# Antibody recognition of N-acetyl-gamma-glutamyl-phosphate reductase

Target sequence: MLNTLIVGASGYAGAELVTYVNRHPHMNITALTVSAQSNDAGKLISDLHPQLKGIVDLPLQPMSDISEFSPGVDVVFLATAHEVSHDLAPQFLEAGCVVFRPFRRVSC

Starting antibody Fv: VH: DVKLVESGGGLVKPGGSLKLSCAASGFTFSDYDMSWVRQTPEKRLEWVAIIYAVRGKIYYSDSVKGRFTISRDNAKNTLYLQMSSLKSEDTAMYYCTRDQRRRGSNGYEYYWGQGTSVTVSS VL: DIQMTQSPASLSASVGETVTITCRASGNLNYRVAWYQQKQGKSPQLLVYNGLSLADGVPSRFSGSGSGTQYSLKINSLQPEDFGSYYCQHYGGKSYTFGGGTKLEIK

This is the structural model for those sequences.
């Protein structure tokens, strides 16, 4: 079982990843994060995306330091803008996490 | 069902050593972060140590760092706490805890054992 | 390290009253807060996690609230089974800190 963090979880891409990880037989959602400045901090993902009510009712947590999350995390999905993903990916890799950037080139 | 059973507590003199064990059952032990938490005679709760399932990362409270060692044996489903250089301040009930969120639910699971008593006294 | 101050240390209340227990921290807790109930002779039981979320099987009269450095546990319409001790906890990843506890007694 892989402990999975979804960063930038509040948008449509984040909700898609939440659905994917929730159904995955080998992944577990450890936390959902947003930027420290997000107006969505403290809201449930299911309040923003009603299709998740009763399925994934996890809060969106502000992330100010990756070390609050990284020790217990195997896999990180960066559902953030390119510049934010570029800054965060090396930090999570240094901490020993596997990092995915689902918005990297999707065409062949 | 989930069961955590601590053992190895007892009476020990200051400067002495003890090794606590926590036998786990009812879940896939190797998938979960495990912790020790103690409760003092004054009823304060104090975190002692955590060992993460992922990459085996270990962290200690400052009060026990250098004196206590947390470890796990995933083949035996057992968590350990090796305590050395014991002080009167280490007198407490020691609880084993399973510290990981359940996948795909709106629930958070956090299980405590019944505890094992450690008394450090002359 | 984050320091936690829990208040009040003890509280007397009657069945049916509403009470609030508060934890204040020396730094931002980022919703990484749990609340526990401990009854005499038993291990602690989880009530609230992630600051706001009610654990499975916990009555809806319990609720968590807060942000930043201050989080609260509210108990509406106290029942006889709600008397006992309550603890907040910050789970910071590399360190974990409990509040000093609140003993809730029947008036």
């Amino acid at each position: 079982m892989l402990n999975t963090l979804i960063v930038g979880a509040s948008g449509y891409a984040g909700a898609e990843l939440v659905t994917y990880v929730n159904r995955h037989p080998h992944m577990n959602i450890t936390a959902l994060t947003v930027s420290a400045q997000s107006n969505d901090a403290g809201k449930l993902i299911s309040d923003l995306h009603p299709q998740l009510k009763g399925i994934v009712d996890l809060p969106l947590q502000p992330m100010s330091d990756i070390s609050e999350f990284s020790p217990g995390v195997d896999v990180v999905f960066l559902a953030t803008a390119h510049e934010v993903s570029h800054d965060l990916a090396p930090q999570f890799l240094e901490a020993g996490c596997v990092v995915f950037r689902p918005f990297r080139r999707v065409s062949c | 069902d989930v069961k955590l059973v601590e053992s190895g507590g007892g009476l020990v003199k200051p400067g002495g050593s003890l090794k606590l064990s926590c036998a786990a059952s009812g879940f896939t032990f190797s998938d979960y972060d495990m912790s020790w938490v103690r409760q003092t005679p004054e009823k304060r709760l104090e975190w002692v140590a955590i060992i993460y399932a992922v990459r085996g990362k270990i962290y200690y409270s400052d009060s026990v760092k250098g004196r206590f060692t947390i470890s796990r044996d995933n083949a035996k489903n057992t968590l350990y706490l090796q305590m050395s250089s014991l002080k009167s301040e280490d007198t407490a009930m020691y609880y084993c805890t399973r510290d990981q969120r359940r996948r795909g639910s709106n629930g958070y699971e956090y299980y405590w054992g019944q505890g094992t008593s450690v008394t450090v006294s002359s | 390290d984050i320091q936690m101050t829990q208040s009040p240390a003890s509280l007397s209340a009657s069945v049916g009253e509403t009470v609030t227990i508060t934890c204040r921290a020396s730094g931002n807790l980022n919703y990484r807060v749990a609340w526990y109930q401990q009854k005499q002779g038993k291990s602690p039981q989880l009530l609230v996690y992630n600051g706001l979320s009610l654990a499975d099987g916990v009555p809806s009269r319990f609720s968590g609230s807060g942000s930043g450095t201050q989080y609260s546990l509210k108990i509406n319409s106290l029942q006889p089974e709600d008397f006992g001790s309550y603890y907040c906890q910050h789970y910071g990843g590399k360190s974990y800190t409990f509040g000093g506890g609140t003993k809730l007694e029947i008036k």

The target was a sequence from a gammaproteobacterial N-acetyl-gamma-glutamyl-phosphate reductase, possibly a single domain. All structures and outcomes here are model predictions, and none was measured experimentally. Antibody residues are numbered sequentially along each chain.

The site consisted largely of loops and a short helix. The starting heavy chain covered the target's Ser70 to Asp74, Ala95 and Gly96, and reached Asn3. The light chain lay over the target's Ala41, Gly42 and the stretch from Pro59 to Phe69. Each design was made from, and compared with, the best one so far, called the working design.

## 1. Heavy-chain R103K and light-chain N30S

Heavy-chain Arg103, in CDR-H3, only grazed the target's Asn28 and Ile29. Light-chain Asn30, in CDR-L1, rested on the target's Pro62 and hydrogen-bonded to Ser64 and Glu68.

Together the substitutions were predicted to be helpful, and this became the working design. Lys103 lay against the target's Met1, Pro25 and Asn28 and bonded to the backbone of Asn22 and His24. Ser30 kept the Pro62 contact and bonded to its backbone. Both side chains may have been better placed to reach backbone groups, but their contributions could not be separated.

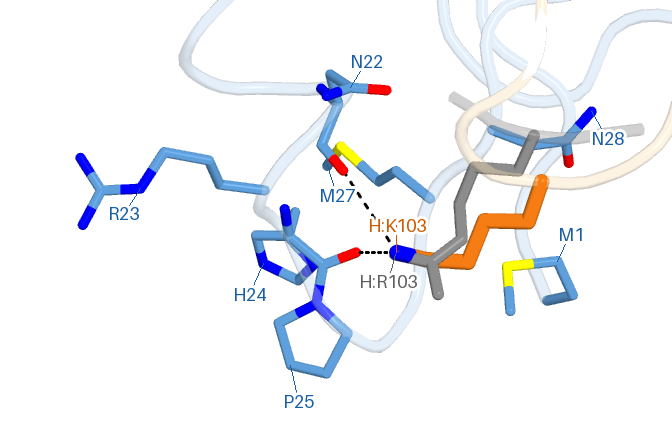
Heavy-chain R103K near the target's Asn22, His24, Pro25 and Asn28, with the old side chain gray, the new one orange and target residues blue. Each close-up shows one of several predicted models, with close polar atoms joined by dashes; the description keeps to bonds found in a majority of the models.

## 2. Heavy-chain K57R

Heavy-chain Lys57, in CDR-H2, made marginal contact with the target's Pro71 and Ala95.

Computed binding went down with arginine. Arg57 settled against Pro71, but nearby heavy-chain Arg55 lost its backbone hydrogen bonds to the target's Ala95 and Gly96 and formed a salt bridge with Asp74. The new ion pair apparently did not repay the lost bonds.

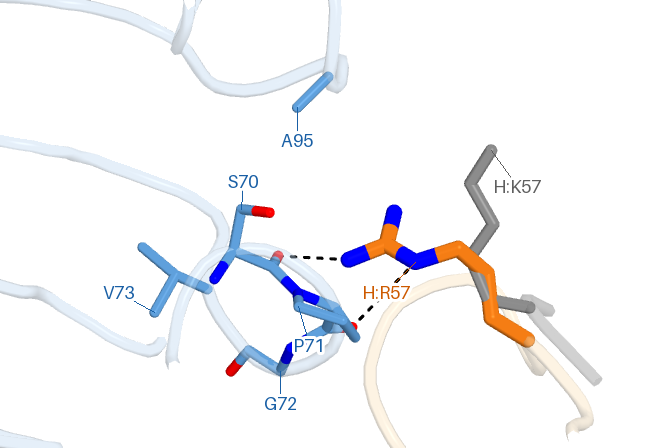
Heavy-chain K57R beside the target's Pro71 and Ala95.

## 3. Light-chain L52I

Light-chain Leu52, in CDR-L2, brushed the target's Gly42.

The isomer came out ahead in the prediction and joined Lys103 and Ser30 in the working design. Ile52 packed against the target's Pro59. Branching closer to the backbone probably placed its nonpolar surface where the proline ring could meet it.

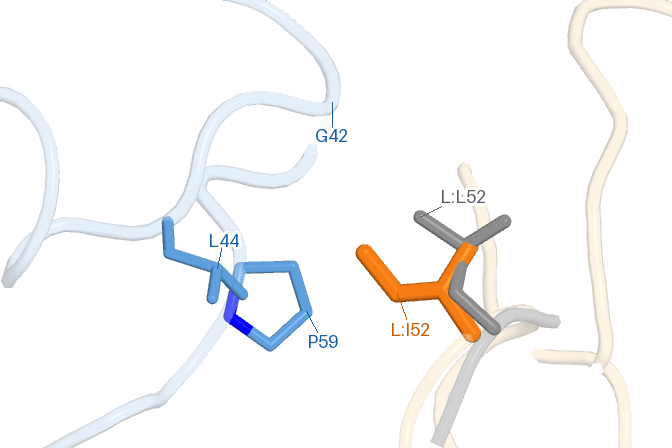
Light-chain L52I with the target's Gly42, Leu44 and Pro59.

## 4. Heavy-chain K103R and light-chain S30N

These substitutions restored two starting residues. Heavy-chain Lys103 had bonded to the target's Asn22 and His24 backbone and, through its own backbone, to Asn28. Light-chain Ser30 had bonded to the backbone of the target's Pro62.

The predicted effect was strongly negative. Arg103 kept only the Asn28 bond, while Asn30 returned to the target's Ser64 and Glu68. Light-chain Ile52 left Pro59, and light-chain His90 lost a hydrogen bond to Glu68. The fit of Ile52 may therefore have depended on one or both earlier substitutions.

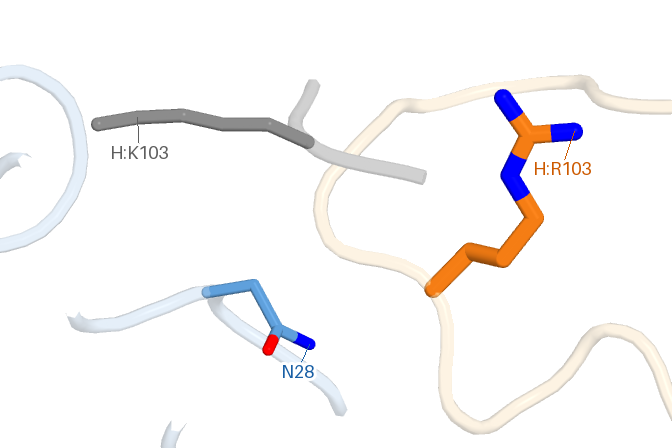
Heavy-chain K103R near the target's Asn28, with the earlier binder overlaid on the new pose.

## 5. Heavy-chain K57R and light-chain S53L

Heavy-chain Lys57 sat at the edge of the target's Pro71. Light-chain Ser53, in CDR-L2, lightly touched the target's Asp57 and Pro59.

The pair was predicted to be harmless but brought no gain, and was not kept. Arg57 bonded to the target's Ala95 backbone, and Leu53 lay on Leu58 and Pro59. Since K57R alone had fallen behind, the leucine's hydrophobic contacts may have offset a cost, although S53L was never tried alone.

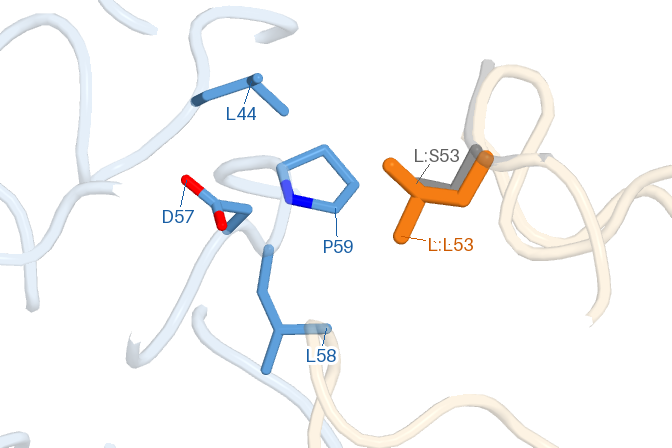
Light-chain S53L beside the target's Asp57, Leu58 and Pro59.

## 6. Heavy-chain V54P and R102G

Heavy-chain Val54, in CDR-H2, covered the target's Gly72 and Asp74. Heavy-chain Arg102, in CDR-H3, scarcely reached the target's Asn28.

Computed binding stayed about level, and the working design stood. Pro54 covered the same patch plus Val73, while Gly102 made only faint contacts. A few interactions elsewhere lapsed, including the bond from light-chain Ser30. A compact nonpolar residue seemed sufficient at position 54, and the long side chain at 102 seemed dispensable.

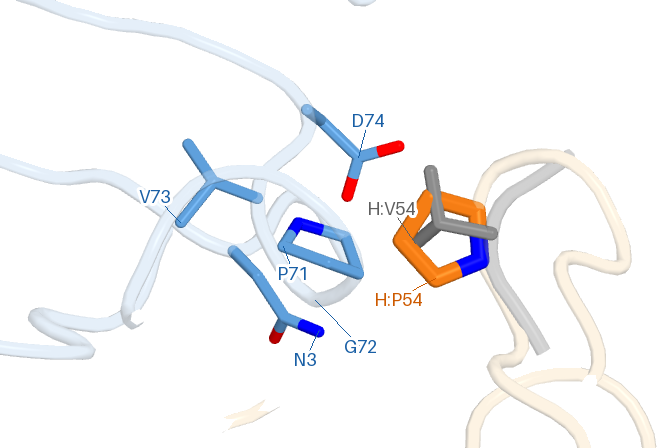
Heavy-chain V54P against the target's Gly72, Val73 and Asp74.

## 7. Light-chain G92T

Light-chain Gly92, in CDR-L3, lay just within reach of the target's Ser67 and Glu68.

Threonine was predicted to be very harmful. It hardly engaged Glu68, and hydrogen bonds disappeared from light-chain His90 to Glu68, from light-chain Ser30 to Pro62 and from heavy-chain Lys103 to Asn28. The loop may have needed glycine's small size or backbone freedom to sit properly beside the target's helix.

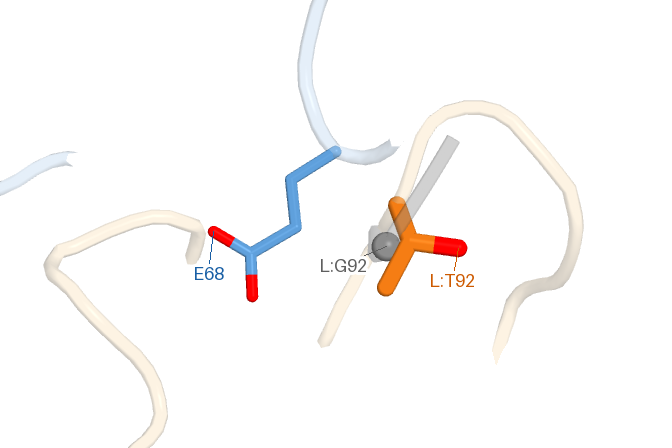
Light-chain G92T next to the target's Glu68.

## 8. Light-chain R32P

Light-chain Arg32, in CDR-L1, lay across the target's Glu68 and Phe69.

This design came out far behind in the prediction. Pro32 touched the target's Gln61 instead, light-chain Ser30 moved from Pro62 to Gln61 and Phe69, and light-chain Tyr31 left Gly42. Losing a long, positive side chain beside the glutamate, along with proline's backbone restriction, probably shifted the whole loop.

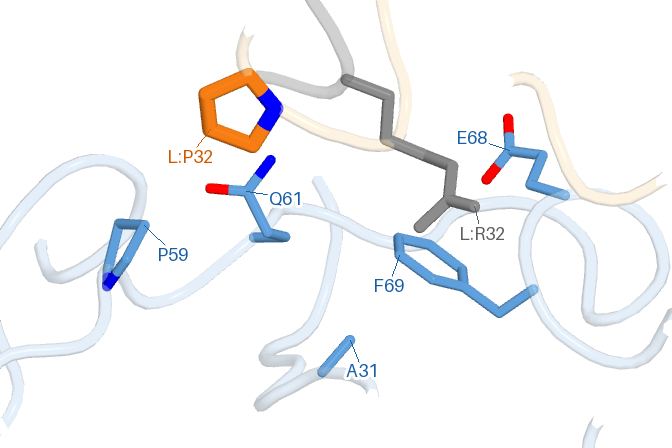
Light-chain R32P with the target's Gln61, Glu68 and Phe69.

## 9. Light-chain S53F

Light-chain Ser53 had only a slight hold on the target's Asp57 and Pro59.

With phenylalanine, computed binding went down sharply. The ring packed on the target's Leu44 and Pro59, but light-chain Ser30 and heavy-chain Lys103 each lost a hydrogen bond, and light-chain Tyr31 left Gln61. A rigid ring may have displaced the antibody where the more flexible leucine had been accommodated.

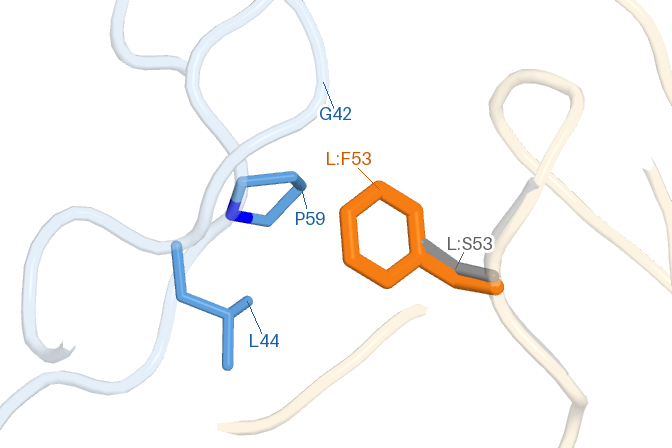
Light-chain S53F near the target's Leu44 and Pro59, with the earlier binder overlaid on the new pose.

## 10. Heavy-chain Y59F and light-chain S53V

Heavy-chain Tyr59, in CDR-H2, rested on the target's Pro71, while light-chain Ser53 skimmed Asp57 and Pro59.

The predicted effect of the pair was negative. Phe59 retained Pro71 and Val53 packed on Pro59. Heavy-chain Lys103 lost its bond to the target's Asn28, while heavy-chain Tyr108 gained one to Thr30. These contacts did not clearly explain the decline, and neither substitution could be singled out.

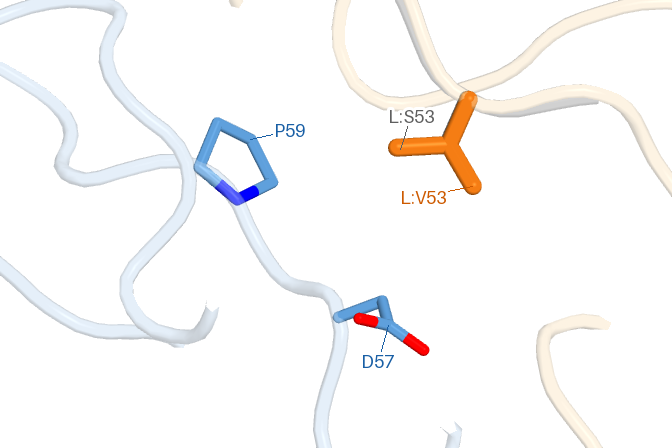
Light-chain S53V beside the target's Asp57 and Pro59.

## 11. Light-chain G92R

Arginine replaced light-chain Gly92, which had bordered the target's Ser67 and Glu68.

Computed binding fell steeply. Arg92 formed a salt bridge with Glu68, yet heavy-chain Val54 left the target's Gly72, and heavy-chain Arg55 traded its Ser70 and Ala95 backbone bonds for a salt bridge with Asp74. As with threonine, a side chain here seemed to disturb the wider interface, even though this one had a complementary charge.

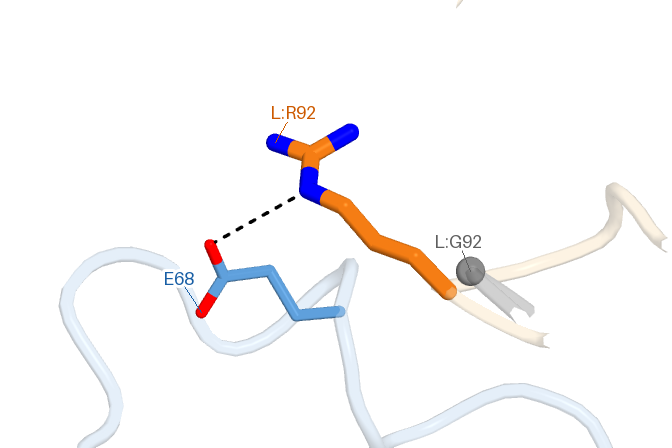
Light-chain G92R next to the target's Glu68.

## 12. Heavy-chain K103A

Heavy-chain Lys103 packed on the target's Asn22 and made hydrogen bonds with Asn22, His24 and Asn28.

The truncation was predicted to be harmless, though it did not displace the working design. Ala103 had no lasting target contact, and heavy-chain Gln100 gained a bond to the target's Asn3. The lysine's bonds thus appeared replaceable. The gain in the first design may have owed more to Ser30, or to removing Arg103.

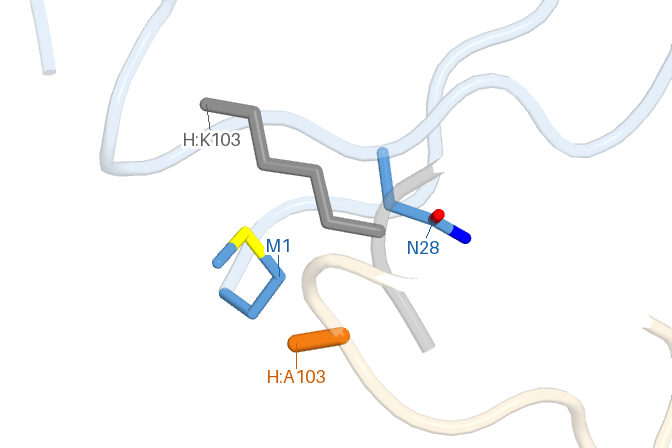
Heavy-chain K103A near the target's Met1 and Asn28, with the earlier binder overlaid on the new pose.

## 13. Light-chain Y31K

Light-chain Tyr31, in CDR-L1, packed against the target's Gly42, Gln61 and Pro62.

Lysine was predicted to be severely harmful. The complex could not be placed with confidence, so no new contacts could be assigned. A thin, charged chain was presumably a poor replacement for a broad ring lying against glycine and proline.

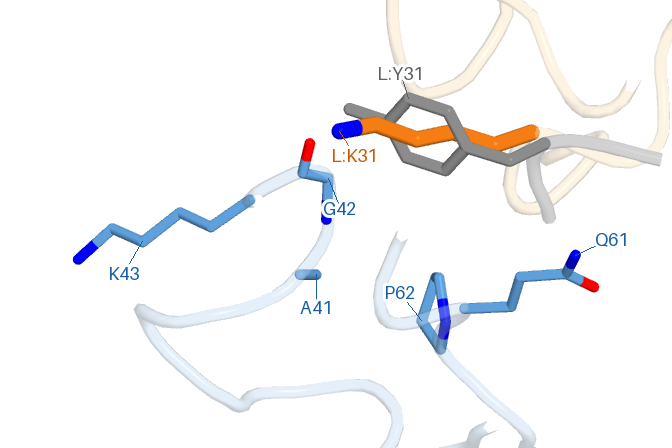
Light-chain Y31K, overlaid on the earlier design's pose, near the target's Gly42, Gln61 and Pro62.

## 14. Heavy-chain R101K and R102G

In CDR-H3, heavy-chain Arg101 loosely approached the target's Asn3, Asn28, Thr30 and Gly72, and Arg102 grazed Asn28.

The design came out level in the prediction and was not carried forward. Lys101 and Gly102 remained at the margin of the interface, and light-chain Tyr31 lost its contact with the target's Gln61. Neither arginine appeared to contribute much.

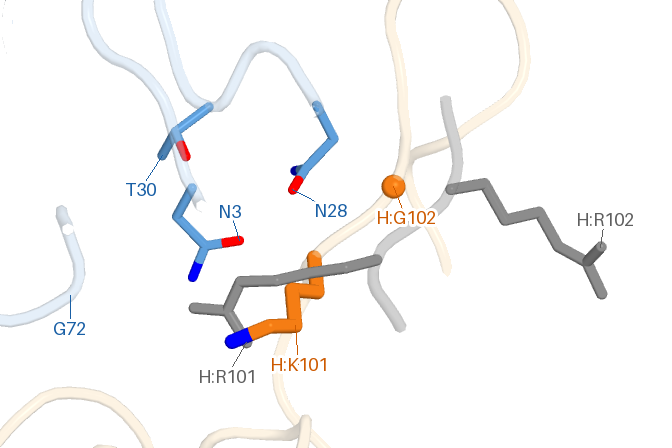
Heavy-chain R101K and R102G with the target's Asn3, Asn28, Thr30 and Gly72.

## 15. Light-chain R32Y

Tyrosine took the place of light-chain Arg32, which had spanned the target's Glu68 and Phe69.

The predicted effect was heavily negative, and no reliable binding arrangement emerged. Tyrosine lacked proline's backbone restriction but also fared badly, suggesting that arginine's reach and positive charge mattered in their own right.

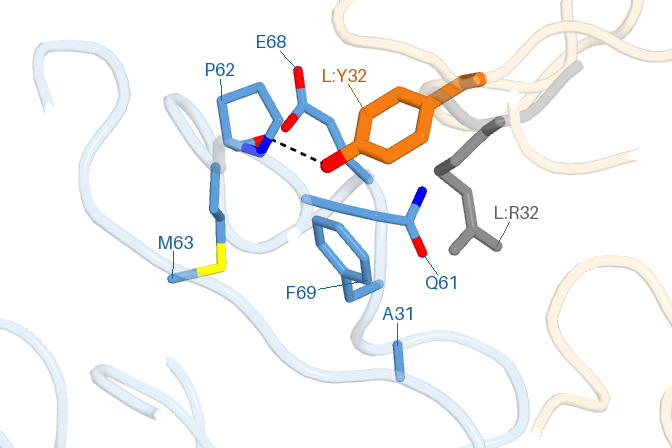
Light-chain R32Y near the target's Gln61, Glu68 and Phe69.

## 16. Light-chain Y31R

Light-chain Tyr31, whose ring covered the target's Gly42, Gln61 and Pro62, was changed to arginine.

The variant fell far behind in the prediction. Arg31 bonded to the Gly42 backbone but did not reproduce the packing. Light-chain Arg32, Asn50 and Ile52 lost their respective contacts with the target's Glu68, Gln61 and Pro59. Together with the lysine result, this suggested that the ring helped seat the light chain.

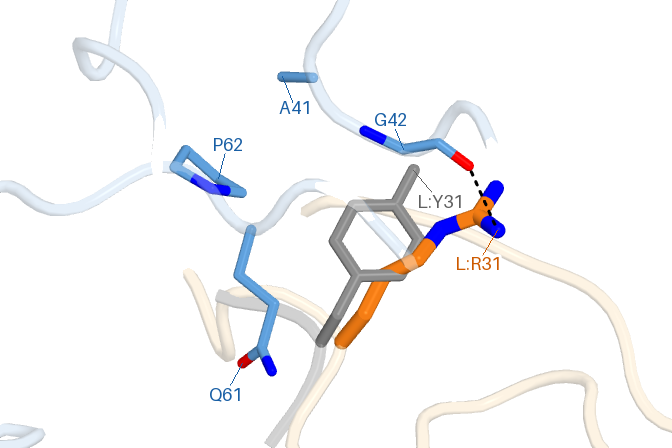
Light-chain Y31R with the target's Gly42, Gln61 and Pro62.

## 17. Light-chain G93A

Light-chain Gly93, in CDR-L3, made glancing contact with the target's Glu68 and Pro71.

Adding a methyl group was predicted to be harmful. Ala93 packed on both residues, but light-chain Arg32 and His90 lost Glu68, and light-chain Ser30 lost its bond to Pro62. Even this small addition probably crowded the arrangement around the glutamate.

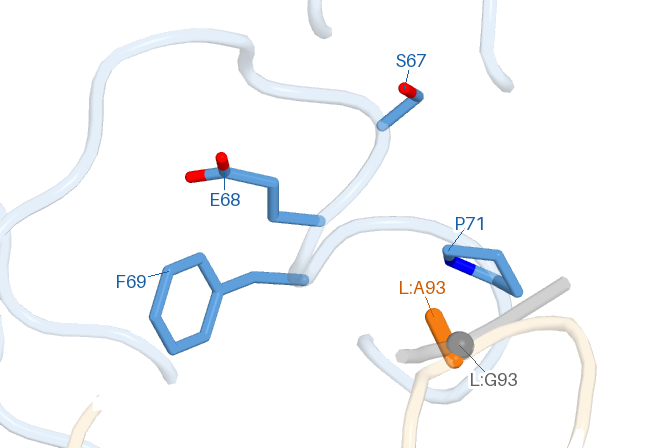
Light-chain G93A beside the target's Glu68 and Pro71.

## The final design

The best design was the third, carrying heavy-chain R103K and light-chain N30S and L52I. It came out far ahead of the starting antibody in the prediction, with a confidently modelled interface.

Final sequence: VH: DVKLVESGGGLVKPGGSLKLSCAASGFTFSDYDMSWVRQTPEKRLEWVAIIYAVRGKIYYSDSVKGRFTISRDNAKNTLYLQMSSLKSEDTAMYYCTRDQRRKGSNGYEYYWGQGTSVTVSS VL: DIQMTQSPASLSASVGETVTITCRASGNLSYRVAWYQQKQGKSPQLLVYNGISLADGVPSRFSGSGSGTQYSLKINSLQPEDFGSYYCQHYGGKSYTFGGGTKLEIK

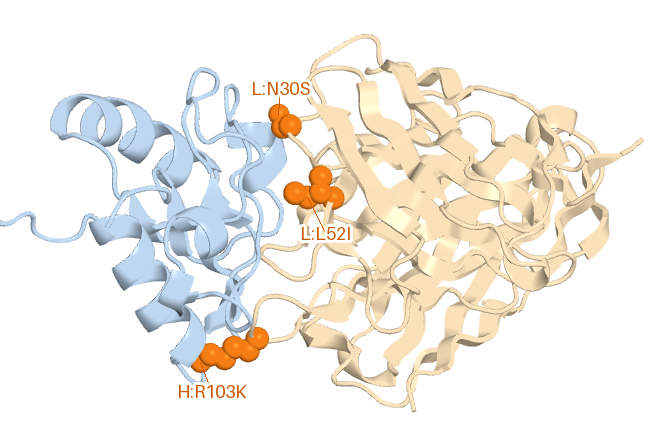
The whole final complex, with the target pale blue, the binder pale orange and the side chains that differ from the start shown as orange spheres.

## What the predictions favor for this target

The light chain was the most sensitive part of the modelled interface. The predictions favored an aromatic ring at light-chain 31 over the target's Gly42, Gln61 and Pro62, arginine at 32 across Glu68 and Phe69, and isoleucine at 52 against Pro59. They also favored glycines at light-chain 92 and 93, which appeared to preserve the bond from His90 to the target's Glu68. Serine at light-chain 30 suited the Pro62 backbone, although its benefit was never isolated.

On the heavy chain, the favored arrangement kept Arg55 bonded to the target's backbone at Ser70, Val73, Ala95 and Gly96, with Tyr52 and Tyr59 on Pro71 and a compact nonpolar residue at 54. Heavy-chain positions 101 and 102 appeared tolerant, and 103 accepted lysine or alanine.

The predictions argued against long basic residues at light-chain 31, proline or tyrosine at 32, a bulky ring at 53 and side chains at 92 or 93, as well as heavy-chain K57R on its own. New salt bridges and extra packing tended not to pay when they displaced contacts already in place.